# Recognition of cold shock-like protein CspA by an antibody Fv

Target, CspA: MDTGTVKWFNETKGFGFISPDNGGDDLFAHFSEIRGTGFKTLTDNQKVSYEVKRGPKGLQASNITPL

Starting Fv: VH: EVQLVESGGGLVQPGGSLRLSCAASGFTFTYPEDHWVRQAPGKGLEWVASIFADLGLTSYADSVKGRFTISADTSKNTAYLQMNSLRAEDTAVYYCARIDLLRGPDSFDYWGQGTLVTVSS VL: DIQMTQSPSSLSASVGDRVTITCRASQSIKYNLAWYQQKPGKAPKLLIYSNDKLESGVPSRFSGSRSGTDFTLTISSLQPEDFATYYCQQYNGGPGGTWTFGQGTKVEIK

The two are predicted to dock like this:
Amino acid sequence: MDTGTVKWFNETKGFGFISPDNGGDDLFAHFSEIRGTGFKTLTDNQKVSYEVKRGPKGLQASNITPL
Amino acid sequence: EVQLVESGGGLVQPGGSLRLSCAASGFTFTYPEDHWVRQAPGKGLEWVASIFADLGLTSYADSVKGRFTISADTSKNTAYLQMNSLRAEDTAVYYCARIDLLRGPDSFDYWGQGTLVTVSS
Amino acid sequence: DIQMTQSPSSLSASVGDRVTITCRASQSIKYNLAWYQQKPGKAPKLLIYSNDKLESGVPSRFSGSRSGTDFTLTISSLQPEDFATYYCQQYNGGPGGTWTFGQGTKVEIK
């Protein structure tokens, strides 16, 4: 369980990136990984918790929860 | 240094087809988004198509929907534009452009030098 | 579809002049606007992104501003290398996340 800040998220494209609080590379964030009800989106600079998973091009955010 | 090089332009008759290529060299972006932008002679810039290959997301301008197909081969660091049912109004210099999505999705940071497509009887 | 209306289509100016170029979006695009410079026979070059952020290496005489759906590119003191065509471009797209350019403004030496 890690925490970070949404760098940006594009609702139309359905993805964005999270900047980890601990530093390191930004993580790809797909809308299907956002936990909650309703339309799944994030806003710029939003604080989130997440899990790190390995994707095809490296590390991605999963189980993304707004804080 | 990132370089984008277009190829595949030429003279073609109306109704014909061409396939454009955009080969990238230099730094590789982790999350590239590839675009085609065209410019008719003496006219302004017109966005044509985009692909984010990681998610298979494509988008097309209304003027080319159903006729053009954008694709990418990540192993060759190359994007393509398959242009079918070409019309005289498709005559233009075709630029490829690439966005570094980690920087942000809001600007065309890198451009090729263009390849000319002429559609004429 | 979001239309970008750019004006003027051309202008003549002298070195040292203050030049302004305007783009109007047909609907709200927030800050999702870029400005490009293009010289004959060359690919466009990014000047301004996010309506008012200067791209690295671009001289500070270039600036962008917004009032609602009206966006302005300003060159505070025109230099000889600034004679070119300028385009605005939006990316707060209509359906399908499209990108739209203004028609361009040609800046010519007086």
């Amino acid at each position: 369980m890690d925490t970070g800040t949404v760098k940006w998220f594009n609702e139309t494209k359905g993805f964005g990136f999270i900047s980890p609080d601990n530093g390191g590379d930004d993580l790809f964030a797909h809308f299907s990984e956002i936990r909650g009800t309703g339309f799944k989106t994030l806003t710029d600079n939003q604080k989130v918790s997440y899990e790190v998973k390995r994707g095809p091009k490296g590390l991605q955010a999963s189980n993304i929860t707004p804080l | 240094e990132v370089q984008l090089v277009e190829s595949g332009g030429g003279l073609v008759q109306p109704g014909g087809s061409l396939r454009l290529s955009c080969a990238a060299s230099g730094f590789t972006f982790t999350y590239p988004e590839d675009h085609w932008v065209r410019q008719a002679p003496g006219k302004g810039l017109e966005w044509v198509a985009s692909i984010f290959a990681d998610l298979g997301l494509t988008s097309y301008a209304d003027s080319v929907k159903g006729r053009f197909t954008i694709s990418a081969d990540t192993s060759k660091n190359t994007a393509y534009l398959q242009m079918n049912s070409l019309r005289a109004e498709d005559t233009a210099v075709y630029y490829c452009a690439r966005i570094d999505l980690l920087r942000g999705p809001d600007s065309f940071d890198y451009w090729g030098q263009g390849t000319l497509v002429t559609v004429s009887s | 579809d979001i239309q970008m209306t750019q004006s003027p289509s051309s202008l003549s100016a002298s070195v040292g002049d203050r030049v302004t170029i305007t783009c109007r979006a047909s609907q709200s695009i927030k800050y999702n606007l870029a400005w490009y410079q293009q010289k004959p026979g060359k690919a466009p070059k990014l000047l301004i992104y996010s309506n008012d952020k200067l791209e690295s290496g671009v001289p500070s005489r270039f600036s962008g501003s917004r009032s609602g759906t009206d966006f302005t590119l300003t060159i505070s003191s025109l230099q000889p290398e600034d004679f070119a065509t300028y385009y605005c471009q939006q990316y707060n797209g209509g359906p399908g996340g499209t990108w739209t350019f203004g028609q361009g403004t040609k800046v010519e030496i007086k």

The site centred on CspA's strands, which displayed the aromatic residues Trp8, Phe15, Phe17, Phe28 and His30, with Lys13 and Lys57 in flanking loops. Binder residues are marked VH or VL and numbered sequentially along each chain; unmarked residues belong to the target. All structures and changes in binding came from a predictive model, and none was measured.

Trial 1. Changing VH threonine 30 to isoleucine, proline 32 to valine, leucine 102 to isoleucine and arginine 103 to tyrosine made the Fv less likely to bind, by the model. VH Thr30 had packed against Lys57, and VH Leu102 against Phe17. No reliable pose emerged, so the contacts could not explain the decline.

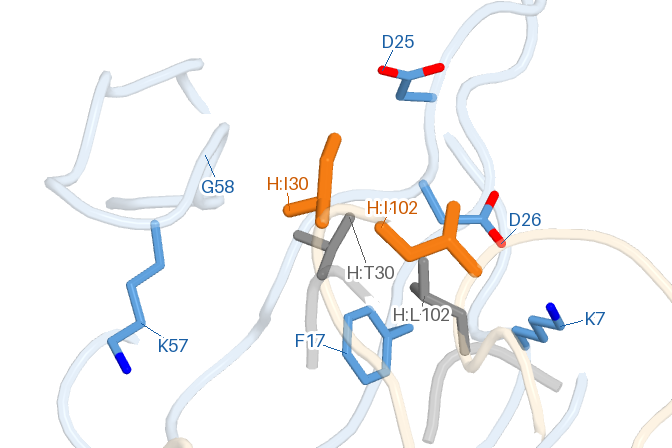
VH leucine 102 to isoleucine and threonine 30 to isoleucine near Phe17 and Lys57, with old side chains gray, new ones orange and target residues blue. Only one of the repeated predictions is pictured each time, with dashes for its possible hydrogen bonds; the text goes by what most predictions agree on, which may be fewer bonds.

Trial 2. With VH aspartate 54 to arginine, leucine 55 to valine and leucine 101 to tyrosine, plus VL glycine 96 to serine, the model judged binding less likely. The pose was uncertain. VH Asp54 had formed a salt bridge with Lys57, which arginine might repel, while valine might fall short of VH Leu55's partners Phe15, Phe28 and His30.

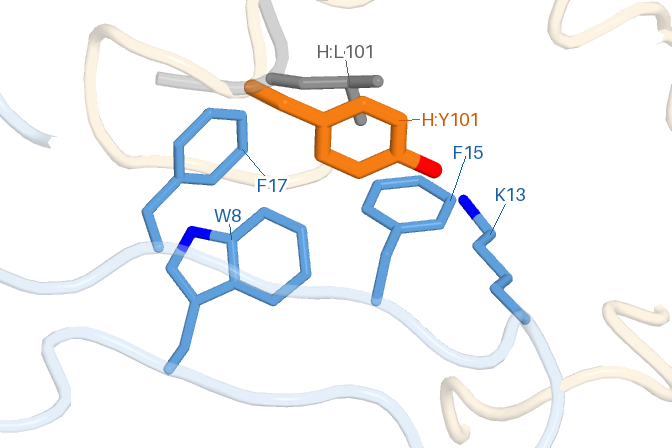
VH leucine 101 to tyrosine near Trp8 and Phe15, with the variant laid onto the earlier pose.

Trial 3. VH tyrosine 31 to arginine, phenylalanine 52 to isoleucine and arginine 103 to glutamate, with VL glycine 97 to tyrosine, lowered the predicted likelihood of binding. VH Tyr31 had lain against Phe17, Phe28 and Lys57, and VH Phe52 against Phe15 and Phe28. Losing both rings plausibly mattered, although the model could not place the variant dependably.

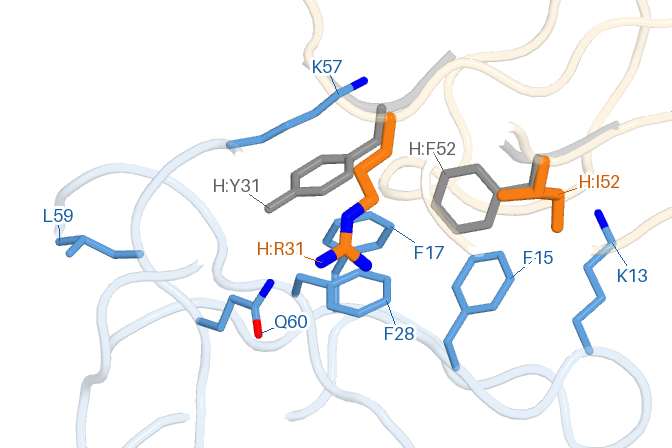
VH tyrosine 31 to arginine and phenylalanine 52 to isoleucine near Phe15, Phe17 and Phe28, with the variant laid onto the earlier pose.

Trial 4. A variant combining VH tyrosine 31 to methionine, phenylalanine 52 to isoleucine and leucine 101 to phenylalanine with VL glycine 96 to alanine was less likely to bind, by the model. It too lacked a credible pose. All three VH replacements were hydrophobic, suggesting that the aromatic face required a particular shape as well as nonpolar character.

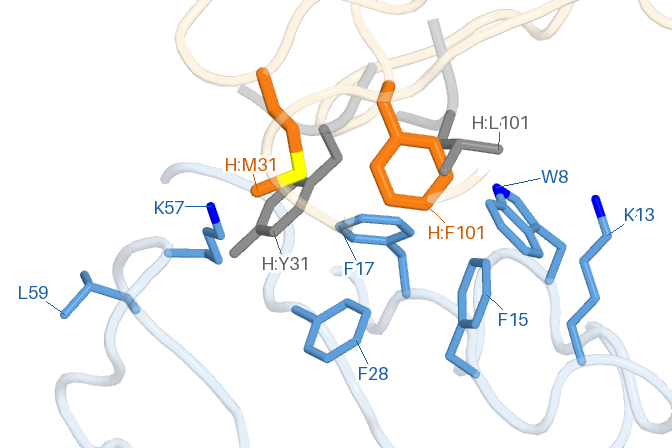
VH leucine 101 to phenylalanine and tyrosine 31 to methionine near Trp8, Phe17 and Phe28.

Trial 5. VH proline 32 to threonine, aspartate 100 to histidine and leucine 102 to proline, with VL lysine 30 to arginine, made binding far more likely, by the model. VH Pro102 kept leucine's backbone hydrogen bond to Lys7 and its packing on Phe17, adding a backbone bond to Trp8 and packing on Asp26. Proline restricts the backbone and may have steadied this loop. VH Thr32 and VH His100 made no persistent target contact, and VL Arg30 only brushed Glu11. Elsewhere, VH Tyr31 gained a hydrogen bond to the Gly58 backbone, while VH Asp54 lost its salt bridge. No substitution could be credited alone, and all four entered the working design.

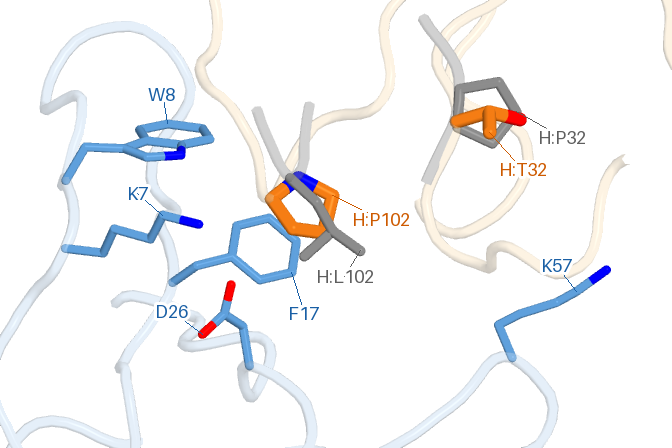
VH leucine 102 to proline and proline 32 to threonine near Lys7, Trp8, Phe17, Asp26 and Lys57.

Trial 6. On its own, VH aspartate 54 to serine left the Fv less likely to bind, by the model. Aspartate had still packed against Lys57, whereas serine scarcely reached it. VH Thr30 also lost its packing and side-chain hydrogen bond there, and VL Tyr31 its bond to Asp44. The longer, acidic side chain probably helped hold the lysine's loop.

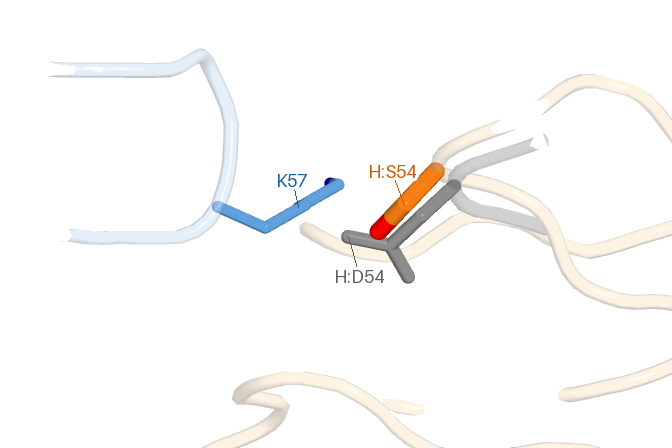
VH aspartate 54 to serine beside Lys57.

Trial 7. Binding became much less likely in the model after VH threonine 30 to arginine, tyrosine 31 to asparagine, phenylalanine 52 to glutamate and proline 105 to isoleucine. No trustworthy pose remained. Polar groups replaced the rings covering Phe15, Phe17 and Phe28, probably a poor match, and VH Pro105 had packed on Trp8 and Lys13.

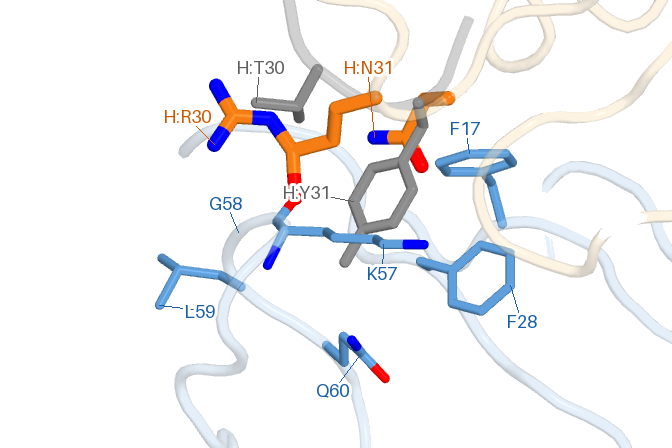
VH tyrosine 31 to asparagine and threonine 30 to arginine near Phe17, Phe28 and Lys57.

Trial 8. The single substitution VH leucine 101 to isoleucine made the Fv far less likely to bind, by the model. Leucine had packed among Trp8, Phe15 and Phe17 while its backbone hydrogen-bonded to Trp8; its isomer yielded no dependable pose. Isoleucine has the same volume but branches nearer the backbone, so the position appeared to be sensitive to shape.

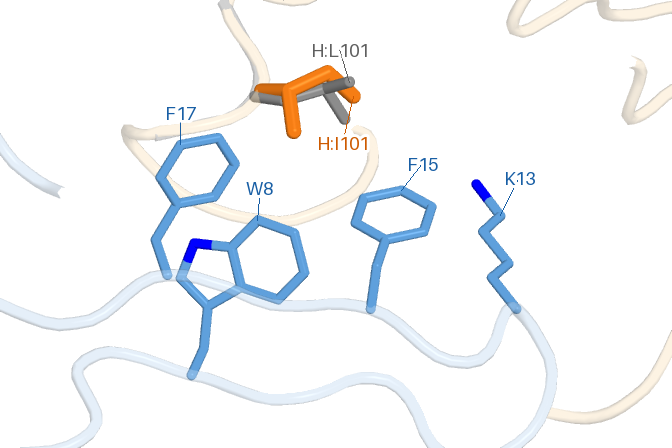
VH leucine 101 to isoleucine among Trp8, Phe15 and Phe17.

Trial 9. After VL tyrosine 91 to lysine, the Fv was about as likely to bind as before, by the model. Tyrosine had rested against Lys13, whereas lysine found no lasting partner. VH Pro105 also left Lys13, while VH Leu57 gained packing on Phe15. The tyrosine contact seemed dispensable, but the working design stayed unchanged.

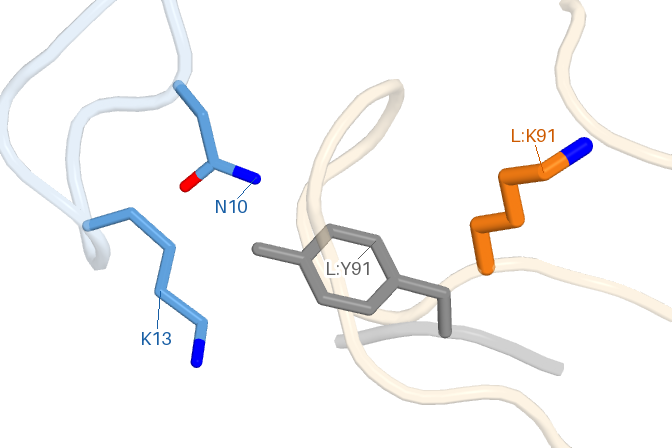
VL tyrosine 91 to lysine near Asn10 and Lys13.

Trial 10. VH threonine 30 to aspartate, tyrosine 31 to glutamate, phenylalanine 52 to isoleucine and proline 102 to glutamine sharply reduced the modelled likelihood of binding. The pose was unresolved. Acids near Lys57 might seem complementary, but VH Tyr31 and VH Pro102 had both packed on Phe17, whose ring would be poorly served by polar replacements.

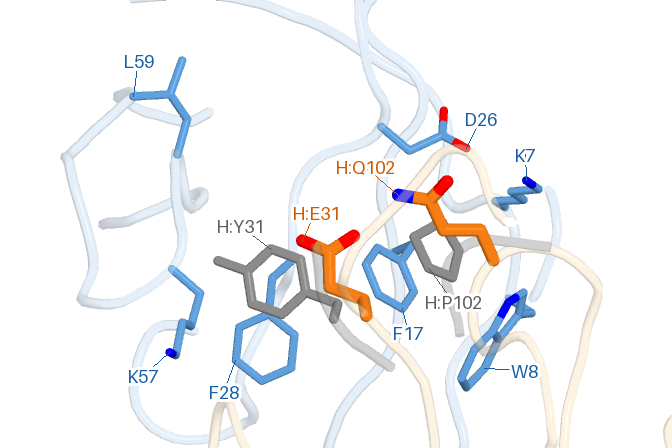
VH tyrosine 31 to glutamate and proline 102 to glutamine near Phe17, Asp26 and Phe28.

Trial 11. The model rated VH tyrosine 31 to arginine and aspartate 54 to serine, with VL glycine 93 to tyrosine and glycine 94 to methionine, much less likely to bind. It found no convincing pose. The glycines had only grazed Thr12, whereas the VH substitutions put a positive charge near Lys57 and removed a negative one, possibly compounding the loss seen with serine alone.

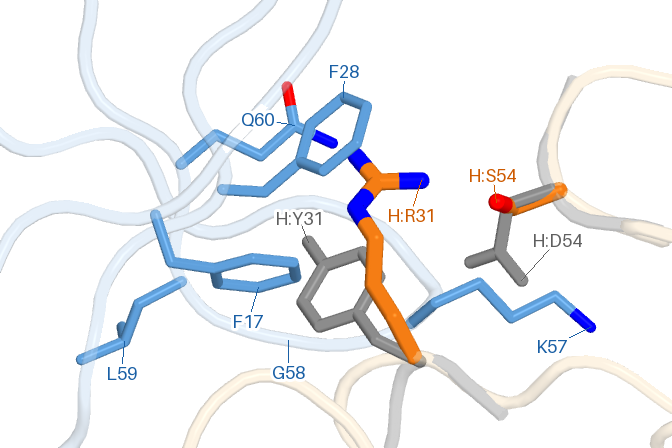
VH tyrosine 31 to arginine and aspartate 54 to serine near Phe28 and Lys57, with the variant laid onto the earlier pose.

Trial 12. With VH threonine 30 to tyrosine, aspartate 54 to tryptophan, leucine 101 to isoleucine and arginine 103 to glutamine, binding was predicted to be far less likely. The pose was again unreliable. Two large rings replaced small partners of Lys57, but the isoleucine, already damaging alone, could have accounted for the result.

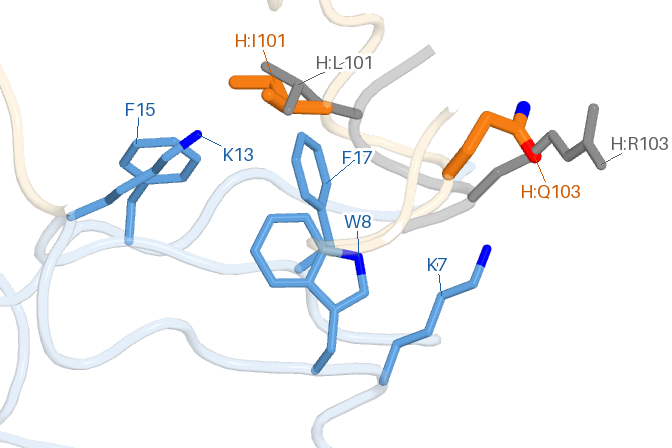
VH leucine 101 to isoleucine and arginine 103 to glutamine near Lys7, Trp8 and Phe15.

Trial 13. VL glycine 94 to serine made the Fv much more likely to bind, by the model. Both residues merely skimmed Thr12, so direct contact did not explain the gain. VH Leu57 picked up packing on Lys13, while VH Leu55 left Phe28 and VH Thr30 lost its side-chain contacts with Lys57. Serine, being less flexible than glycine, may have settled the loop. It joined the working design.

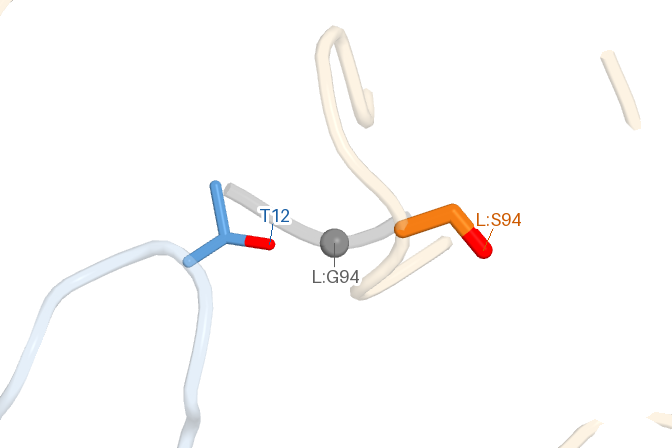
VL glycine 94 to serine beside Thr12, with the old binder laid onto the new pose.

Trial 14. Together, VH phenylalanine 52 to isoleucine, leucine 57 to aspartate and proline 105 to glutamate, with VL glycine 93 to tyrosine, made predicted binding far less likely. VH Ile52 kept Phe15 but lost Phe28, and the new acids gave up packing on Lys13, Phe15 and Trp8. VH Leu101 also lost its packing on Trp8. VL Tyr93 exchanged a backbone hydrogen bond to Asn10 for packing on Thr12 and Lys13. A new salt bridge from VH Asp106 to Lys13 apparently could not offset the uncovered aromatic surface.

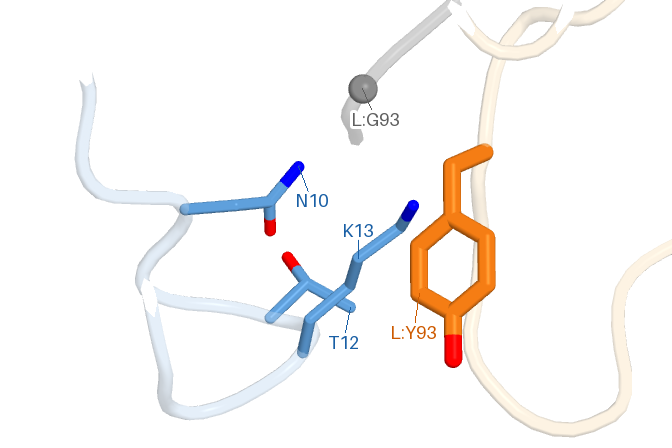
VL glycine 93 to tyrosine near Asn10, Thr12 and Lys13.

Trial 15. VH threonine 30 to glutamate, aspartate 54 to glutamine, leucine 57 to glutamate and leucine 101 to tyrosine gave a variant far less likely to bind, by the model. VH Tyr101 retained leucine's contacts and added packing and a hydrogen bond to Lys13. However, VH Glu30 lost the backbone hydrogen bond to Lys57, neutral VH Gln54 lost the salt bridge that the working design had regained, and VH Glu57 left Lys13 and Phe15. These losses may have outweighed any benefit from tyrosine.

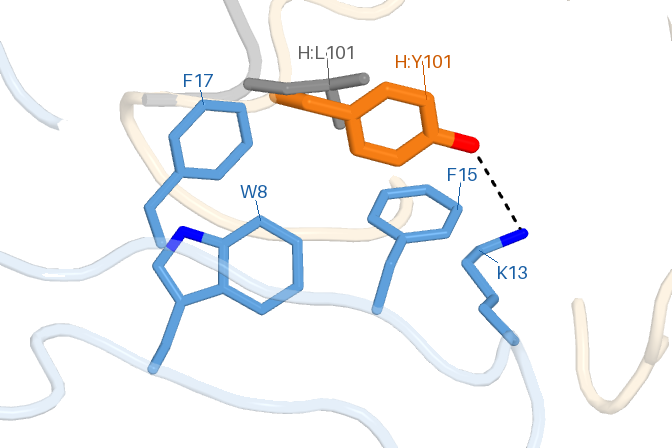
VH leucine 101 to tyrosine among Trp8, Lys13, Phe15 and Phe17.

The best design came from trial 13 and carried VH Thr32, His100 and Pro102 with VL Arg30 and Ser94. By the model, it was far more likely to bind than the starting Fv, and its interface was confidently placed.

Final Fv: VH: EVQLVESGGGLVQPGGSLRLSCAASGFTFTYTEDHWVRQAPGKGLEWVASIFADLGLTSYADSVKGRFTISADTSKNTAYLQMNSLRAEDTAVYYCARIHLPRGPDSFDYWGQGTLVTVSS VL: DIQMTQSPSSLSASVGDRVTITCRASQSIRYNLAWYQQKPGKAPKLLIYSNDKLESGVPSRFSGSRSGTDFTLTISSLQPEDFATYYCQQYNGSPGGTWTFGQGTKVEIK

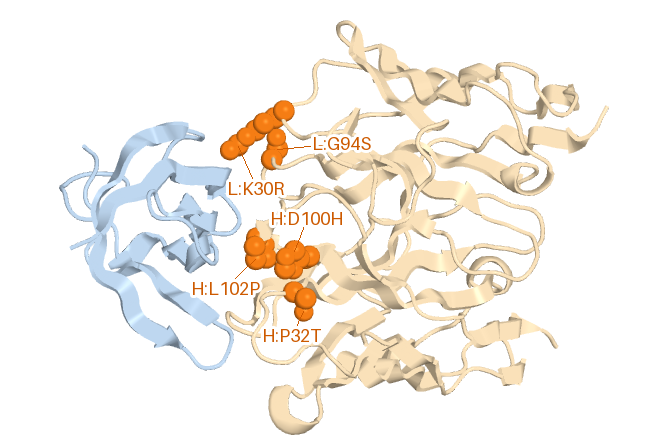
The final complex, with CspA pale blue, the Fv pale orange and side chains differing from the start as orange spheres.

The predictions favored closely fitted nonpolar cover for CspA's aromatic face. The clearest case was leucine at VH 101, against Trp8, Phe15 and Phe17. Rings at VH 31 and 52 covered the phenylalanines, supported by leucines at VH 55 and 57 and prolines at VH 102 and 105, although these positions were never varied singly.

At the rim, the preferred design paired VH Asp54 with Lys57, VH Glu33 with Lys13 and VL Arg30 with Glu11, and serine was favored over glycine at VL 94. The predictions argued against isoleucine at VH 101, serine at VH 54 and, less directly, trading the side chains over the aromatic face for smaller or charged ones.